# Substitutions in a nanobody designed against a FaeA-like protein

The target was a FaeA-like family protein from Yersinia intermedia, possibly a single domain of it. The site was largely helical, with loop residues alongside. The binder was a 120-residue nanobody, numbered sequentially rather than by an antibody scheme. All structures and outcomes here were computed, and none was measured.

Target sequence: MQKEAVKTARSERQVTQVYGVLSTLCAQRYGPDGEIPPQSAWPKTRDIADLCDISIYLSRQVLLTLVARCKVQVTPHSINNSLRWFIIENKGTVVQGE

Starting nanobody: QVQLQESGGGLVQAGGSLRLSCAASGSTFNIVEMGWYRQAPGKEREFVAGIFPSGGTIYADSVKGRFTISRDNDTVYLQMNSLKPEDTAVYYCAARAFLGEKSLEFKTYWGQGTQVTVSS

Structure prediction before any mutation:
């Protein structure tokens, strides 16, 4: 129980870290009108892993967690040998104090 | 609350160098990124360089190979080499911090800006 609770708390820190890095990378890739770029321009798993200083495996694991939470989307197939990731905007949920 | 204090701007000839500094203070534990943006007259603010707590760095294509971002504790530096007139802008330090450890919402804090002018 305590080991799993500690692991869970550390995993949440990794989730926020990965999400923060991906958010920064995505912010630089929107088009002039705020349109999402082509998937070939989306960040790679290694881009996030390197900036977070974690393994590619852990980066993918955390990114898939974010996909499951509907915070990140992923390409159905690798593009140039990597899955590609992009932030999902919470447009349908204007709960955060509009 | 995060406070950012910039320094190091000035006037320099093309080909010259400047080093900008940005000291962060306050509630710095939730900072996920610090970096530099710039705004030239008549243009929108644009990203220049960023550094993450891991030490990982990213750069805008226009400055790669000429600018280097680094960090010493809560102070972030931007070493600007081979400066060009098109680098003339107000440079802003920025810090992105999550609103809480479990939150995926974050806020960007900005410094006051420091003028960099590169004469031809």
């Amino acid at each position: 129980m305590q080991k799993e609770a500690v692991k869970t708390a550390r995993s949440e820190r990794q989730v926020t870290q990965v999400y923060g890095v991906l958010s920064t990378l995505c912010a630089q890739r929107y088009g002039p009108d705020g349109e999402i770029p082509p998937q070939s321009a989306w960040p790679k798993t290694r881009d996030i892993a390197d900036l977070c200083d974690i393994s590619i495996y852990l980066s993918r694991q955390v990114l898939l967690t974010l996909v499951a939470r509907c915070k990140v989307q992923v390409t159905p197939h690798s593009i140039n040998n990597s899955l590609r990731w992009f932030i999902i905007e919470n447009k349908g949920t204007v709960v955060q104090g509009e | 609350q995060v406070q950012l204090q910039e320094s190091g701007g000035g006037l320099v000839q093309a080909g010259g160098s400047l080093r900008l500094s940005c000291a962060a203070s306050g509630s710095t534990f939730n900072i996920v990124e610090m970096g530099w943006y710039r705004q030239a007259p008549g243009k929108e603010r644009e990203f220049v360089a960023g550094i993450f707590p891991s030490g990982g760095t990213i750069y805008a294509d226009s400055v790669k190979g000429r600018f280097t971002i680094s960090r010493d504790n809560d102070t972030v530096y931007l070493q600007m080499n081979s400066l060009k007139p098109e680098d003339t802008a107000v440079y802003y330090c920025a810090a992105r911090a999550f609103l809480g450890e479990k939150s995926l919402e974050f806020k960007t804090y900005w410094g006051q800006g420091t003028q960099v002018t590169v004469s031809s």

Initially, the nanobody's CDR1 loop met target Thr24, CDR2 covered target Val21, Thr24, Leu51 and Cys52, and CDR3 reached target Thr16, Tyr19, Gly20, Ser23, Thr24 and Lys71. Framework Phe47 rested against target Gln28. Each round modified the baseline, the best design up to that point.

## Round 1: glutamate 33 to tyrosine

Changing glutamate 33 to tyrosine in CDR1 left predicted binding about level. Glutamate had hydrogen-bonded to target Thr24 and lain against it, whereas tyrosine kept only the packing. Binder Ser54 also lost its packing with target Cys52. The ring may have offset these losses, but the baseline was kept.

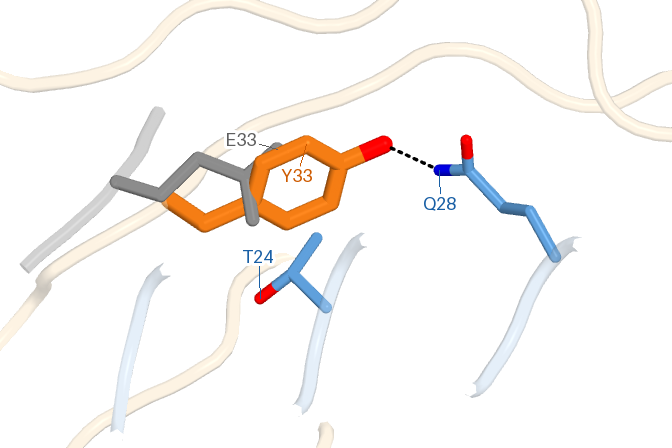
Glutamate 33 to tyrosine near target Thr24 and Gln28, with the old side chain gray, the new one orange and target residues blue. In every panel, a dashed line is a polar contact in that particular model; the discussion ignores those that don't recur across predictions.

## Round 2: glutamate 33 to tyrosine, isoleucine 58 to leucine, phenylalanine 106 to isoleucine

With glutamate 33 to tyrosine, isoleucine 58 to leucine and phenylalanine 106 to isoleucine, the interface was predicted to be far better than the baseline's. Tyr33 again lay against target Thr24, and Leu58 in CDR2 preserved the hydrophobic contact with target Leu51. Position 106 in CDR3 switched from target Ser23 to Tyr19, a better partner for a nonpolar side chain. Binder Arg96 gained a hydrogen bond to target Ser23 and packing against Thr24, perhaps using room the phenylalanine had vacated.

Tyr33 alone had been neutral, so the gain presumably required at least one of the others. All three were carried forward.

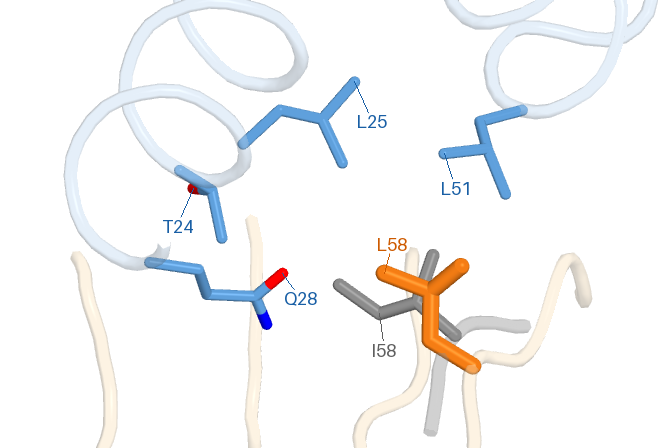
Isoleucine 58 to leucine near target Thr24, Leu25, Gln28 and Leu51.

## Round 3: isoleucine 106 to methionine

The predicted effect of isoleucine 106 to methionine was strongly negative. Isoleucine had rested on target Tyr19, while methionine settled against Gly20. Trading an aromatic partner for one without a side chain probably buried less nonpolar surface. Ile106 was retained.

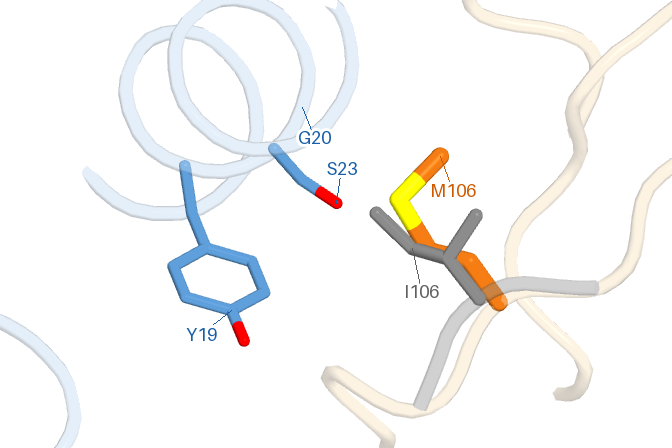
Isoleucine 106 to methionine near target Tyr19, Gly20 and Ser23.

## Round 4: arginine 96 to threonine

Replacing arginine 96 with threonine in CDR3 led to a predicted loss of binding. Arginine had hydrogen-bonded to target Ser23 and Thr24 and packed against the latter. Threonine made no consistent contact, presumably being too short to reach them, and was dropped.

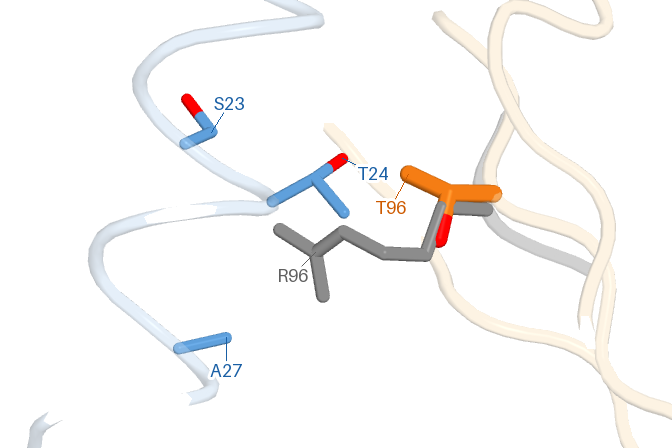
Arginine 96 to threonine near target Ser23, Thr24 and Ala27.

## Round 5: valine 32 to isoleucine, phenylalanine 52 to aspartate, phenylalanine 98 to isoleucine

With valine 32 to isoleucine, phenylalanine 52 to aspartate and phenylalanine 98 to isoleucine installed, the nanobody was predicted to be far inferior. It could not be placed reliably on the target. Val32 had only grazed target Gly20, but Phe52 had covered target Val21, Thr24 and Leu51, and Phe98 had covered target Thr16, Tyr19 and Gly20. Removing both rings and putting a charge against a hydrophobic patch was plausibly costly, although no substitution was isolated. None was kept.

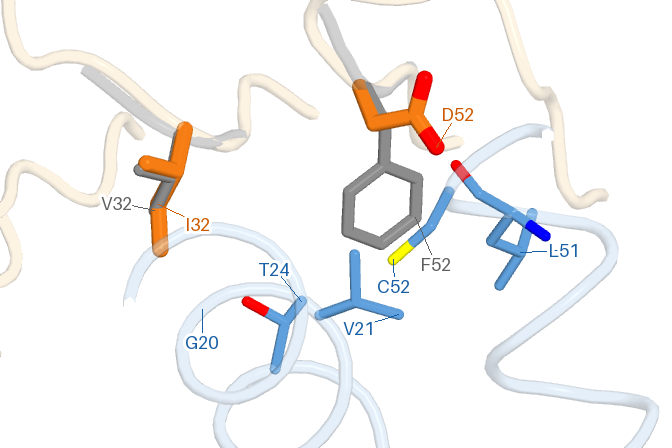
Phenylalanine 52 to aspartate and valine 32 to isoleucine, overlaid on the earlier pose near target Gly20, Val21, Thr24 and Leu51.

## Round 6: tyrosine 33 to phenylalanine, phenylalanine 98 to tyrosine, leucine 104 to glycine

Combining tyrosine 33 to phenylalanine, phenylalanine 98 to tyrosine and leucine 104 to glycine sent predicted binding sharply down. No dependable binding mode emerged. The aromatic swaps removed a hydroxyl near target Thr24 and added one near target Gly20. Glycine deleted a side chain that had bridged target Thr16, Tyr19 and Lys71, and may have loosened CDR3. The causes could not be separated, and the baseline stood.

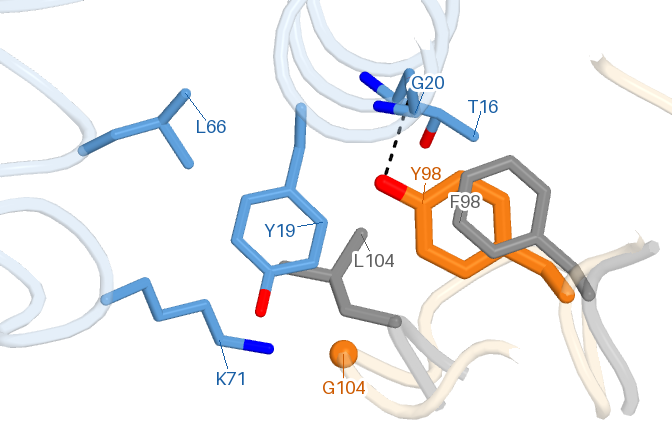
Phenylalanine 98 to tyrosine and leucine 104 to glycine near target Thr16, Tyr19, Gly20 and Lys71.

## Round 7: serine 54 to asparagine

After serine 54 to asparagine in CDR2, the modelled interface was much worse than the baseline's. Serine had hydrogen-bonded to the backbone of target Leu51 and sat against Cys52. Asparagine merely brushed target Gln17 and Cys52, suggesting that the larger amide could not adopt the same close geometry. Ser54 stayed.

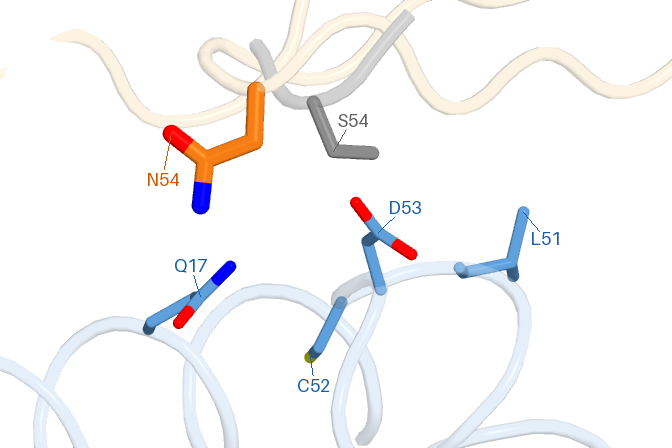
Serine 54 to asparagine near target Gln17, Leu51 and Cys52.

## Round 8: phenylalanine 52 to isoleucine, serine 54 to aspartate, arginine 96 to methionine

The joint effect of phenylalanine 52 to isoleucine, serine 54 to aspartate and arginine 96 to methionine on predicted binding was negative. The nanobody docked differently, giving up these positions' contacts around target Thr24 and Leu51. Ile52 met target Leu64, Asp54 formed a salt bridge with target Arg60, and Met96 lay among target Val67, Cys70, Gln73 and Ile88. These pairings apparently did not repay the lost ones, and the variant was discarded.

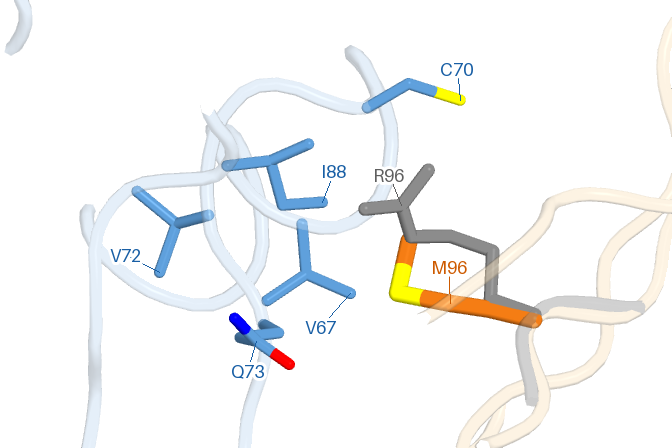
Arginine 96 to methionine, with the old binder overlaid on the new pose near target Val67, Cys70, Gln73 and Ile88.

## Round 9: arginine 96 to leucine

Taking on arginine 96 to leucine cost the nanobody heavily in predicted binding. Its position on the target became uncertain. Leucine cannot supply the side-chain hydrogen bonds to target Ser23 and Thr24, so this result, like that for threonine, suggested a need for a long polar donor. Arg96 remained.

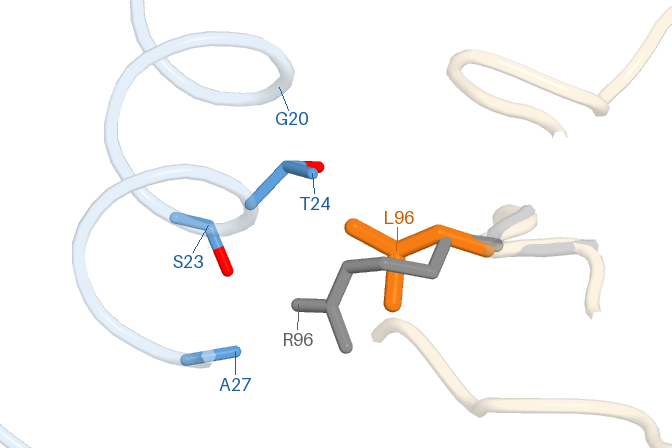
Arginine 96 to leucine, overlaid on the earlier pose near target Gly20, Ser23 and Thr24.

## Round 10: tyrosine 33 to asparagine, leucine 104 to valine, isoleucine 106 to histidine

Carrying tyrosine 33 to asparagine, leucine 104 to valine and isoleucine 106 to histidine, the nanobody was expected to be a much poorer binder. No credible complex was obtained. The set removed the ring on target Thr24, shortened one aliphatic side chain on target Tyr19 and made the other polar. Any of these could have contributed, and all were set aside.

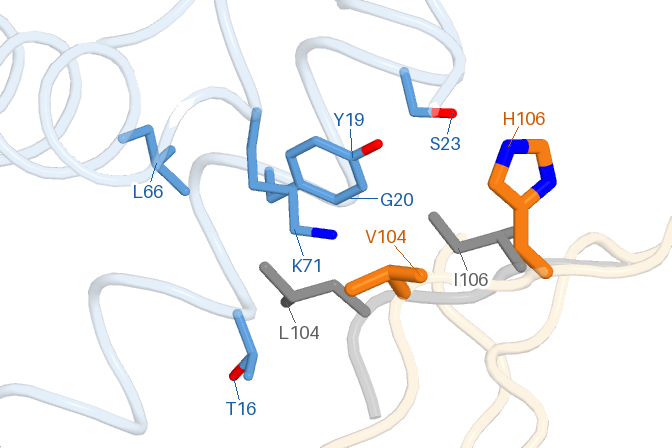
Leucine 104 to valine and isoleucine 106 to histidine, overlaid on the earlier pose near target Thr16, Tyr19 and Lys71.

## Round 11: tyrosine 33 to arginine

On changing tyrosine 33 to arginine, predicted binding fell steeply. The packing against target Thr24 gave way to an unresolved binding mode. Since glutamate had been tolerated in the starting design, charge as such was an unlikely cause, but a positive charge near binder Arg96 may have been unfavorable. Tyr33 was kept.

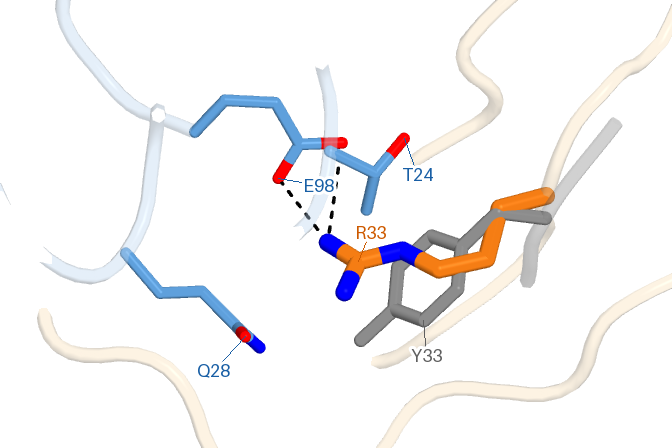
Tyrosine 33 to arginine near target Thr24, Gln28 and Glu98.

## Round 12: lysine 102 to alanine

With lysine 102 to alanine in CDR3, the predicted interface was better than the baseline's. Neither residue touched the target consistently, so contacts did not explain the gain. An indirect effect on loop shape or charge was possible. Ala102 entered the baseline.

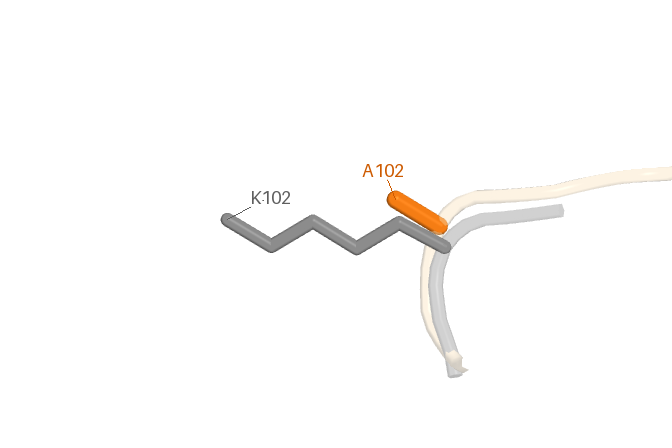
Lysine 102 to alanine, with no target residue close enough to be drawn.

## Round 13: glycine 56 to arginine

Glycine 56 to arginine in CDR2 had a large negative effect on predicted binding. Glycine had scarcely met target Leu51. Arginine packed against target Asp50 and Leu51, hydrogen-bonded to the Asp50 backbone and formed a salt bridge with Asp53, while binder Ser54 lost its packing with target Cys52. The added contacts did not account for the decline, though the loop may have needed glycine's backbone freedom. Gly56 was retained.

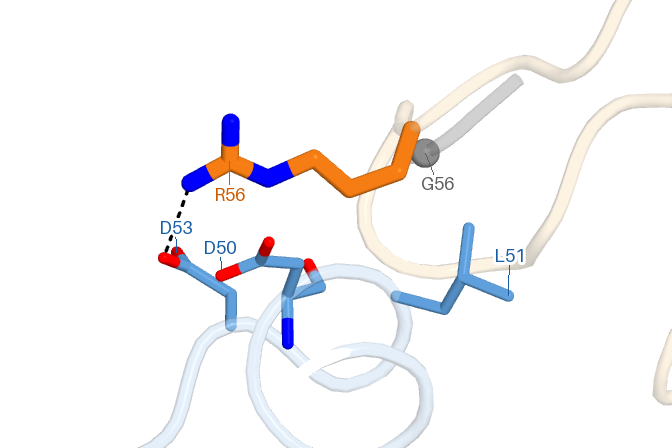
Glycine 56 to arginine near target Asp50, Leu51 and Asp53.

## Round 14: valine 32 to phenylalanine

Adopting valine 32 to phenylalanine in CDR1 brought a predicted improvement in binding. Valine had hardly reached target Gly20, whereas the ring lay against it, probably exploiting the flat surface that a glycine leaves on a helix. Binder Leu58 gained contact with target Leu25, and binder Phe98 lost contact with target Tyr19. Phe32 was carried forward.

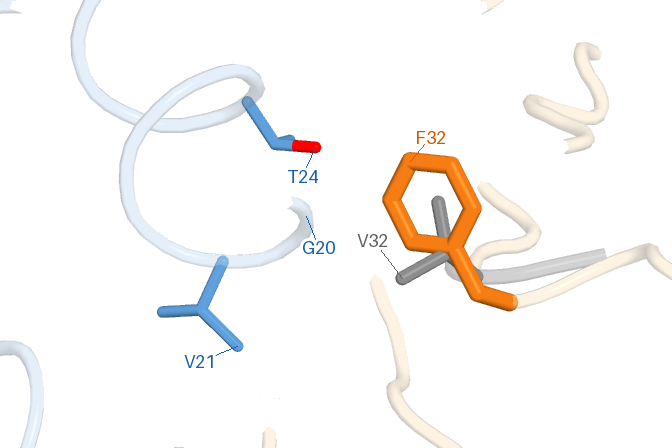
Valine 32 to phenylalanine near target Gly20, Val21 and Thr24.

## Round 15: serine 103 to tyrosine

With serine 103 to tyrosine installed in CDR3, the nanobody was predicted to be a roughly equivalent binder. Serine had skimmed target Thr16, and tyrosine only skimmed target Lys71. The position seemed too peripheral for a ring to help, and the baseline was unchanged.

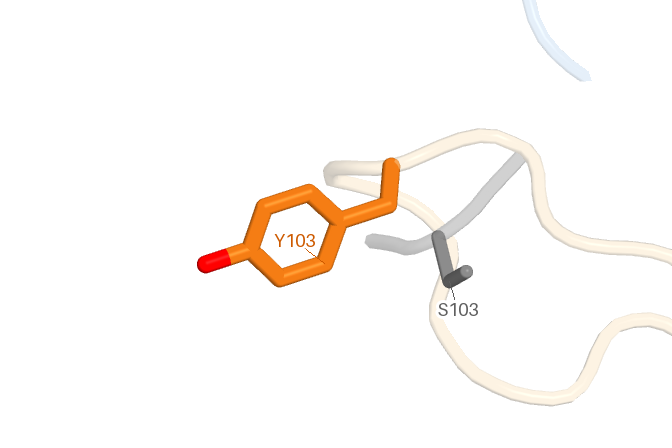
Serine 103 to tyrosine, with no target residue close enough to be drawn.

## Round 16: tyrosine 33 to threonine

For tyrosine 33 to threonine, predicted binding dropped greatly. The nanobody had no well-defined placement. The short, branched threonine may have lacked the reach that let both tyrosine and glutamate meet target Thr24. It was not adopted.

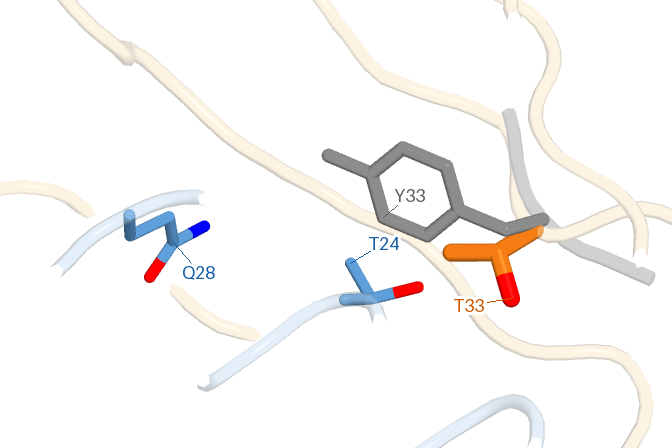
Tyrosine 33 to threonine, overlaid on the earlier pose near target Thr24 and Gln28.

## Round 17: asparagine 30 to glycine, arginine 96 to aspartate, serine 103 to arginine

With asparagine 30 to glycine, arginine 96 to aspartate and serine 103 to arginine, the computed interface was far worse than the baseline's. No trustworthy arrangement was found. Asn30 in CDR1 and Ser103 had made little or no contact, so losing Arg96's hydrogen bonds to target Ser23 and Thr24 was the likeliest cause, though it was not isolated. The baseline was kept.

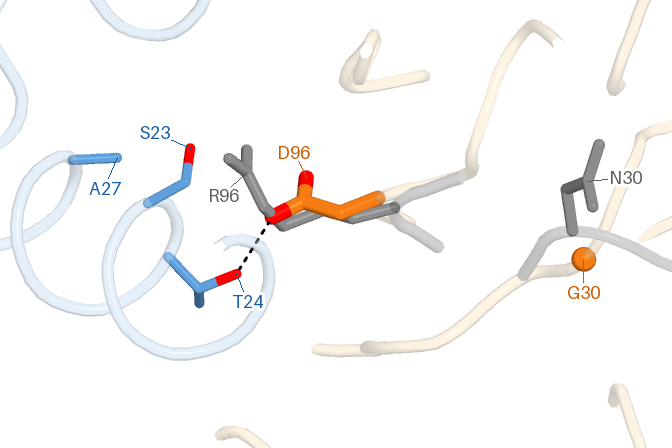
Arginine 96 to aspartate and asparagine 30 to glycine, shown with target Ser23, Thr24 and Ala27.

## The resulting design

The best design came from round 14 and differed from the start by Phe32, Tyr33, Leu58, Ala102 and Ile106. It was predicted to bind far better than the start, through a confidently modelled interface.

Final nanobody: QVQLQESGGGLVQAGGSLRLSCAASGSTFNIFYMGWYRQAPGKEREFVAGIFPSGGTLYADSVKGRFTISRDNDTVYLQMNSLKPEDTAVYYCAARAFLGEASLEIKTYWGQGTQVTVSS

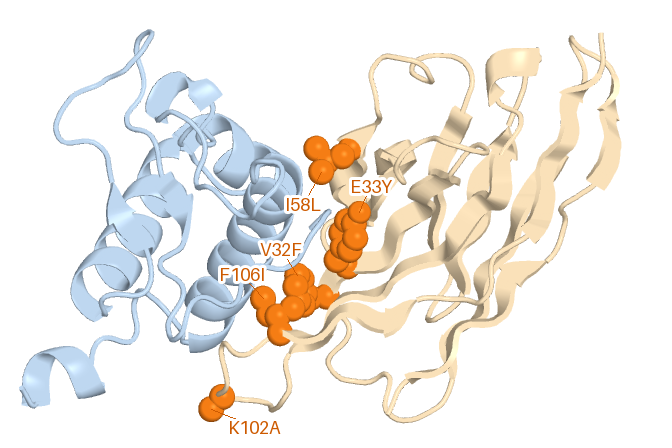
The final complex, with the target pale blue, the binder pale orange and side chains that differ from the start as orange spheres.

## What the target wants from a binder

The predictions favored nonpolar coverage of the target helix from Thr16 to Gln28, with a ring at binder position 32 over Gly20, Tyr33 against Thr24 and Ile106 against Tyr19. The favored design also placed binder Phe52 and Leu58 around target Leu51, and Phe98 and Leu104 on target Thr16, although these were changed only in combinations. Binder Phe47, on target Gln28, was never varied.

Two polar anchors were preferred: the long Arg96 reaching target Ser23 and Thr24, and the small Ser54 meeting the target Leu51 backbone. Away from the interface, alanine was favored over lysine at binder position 102.

The predictions argued against shorter or nonpolar residues at binder position 96, arginine or threonine at 33, asparagine at 54 and methionine at 106. They also disfavored arginine in place of Gly56, even though it added a salt bridge.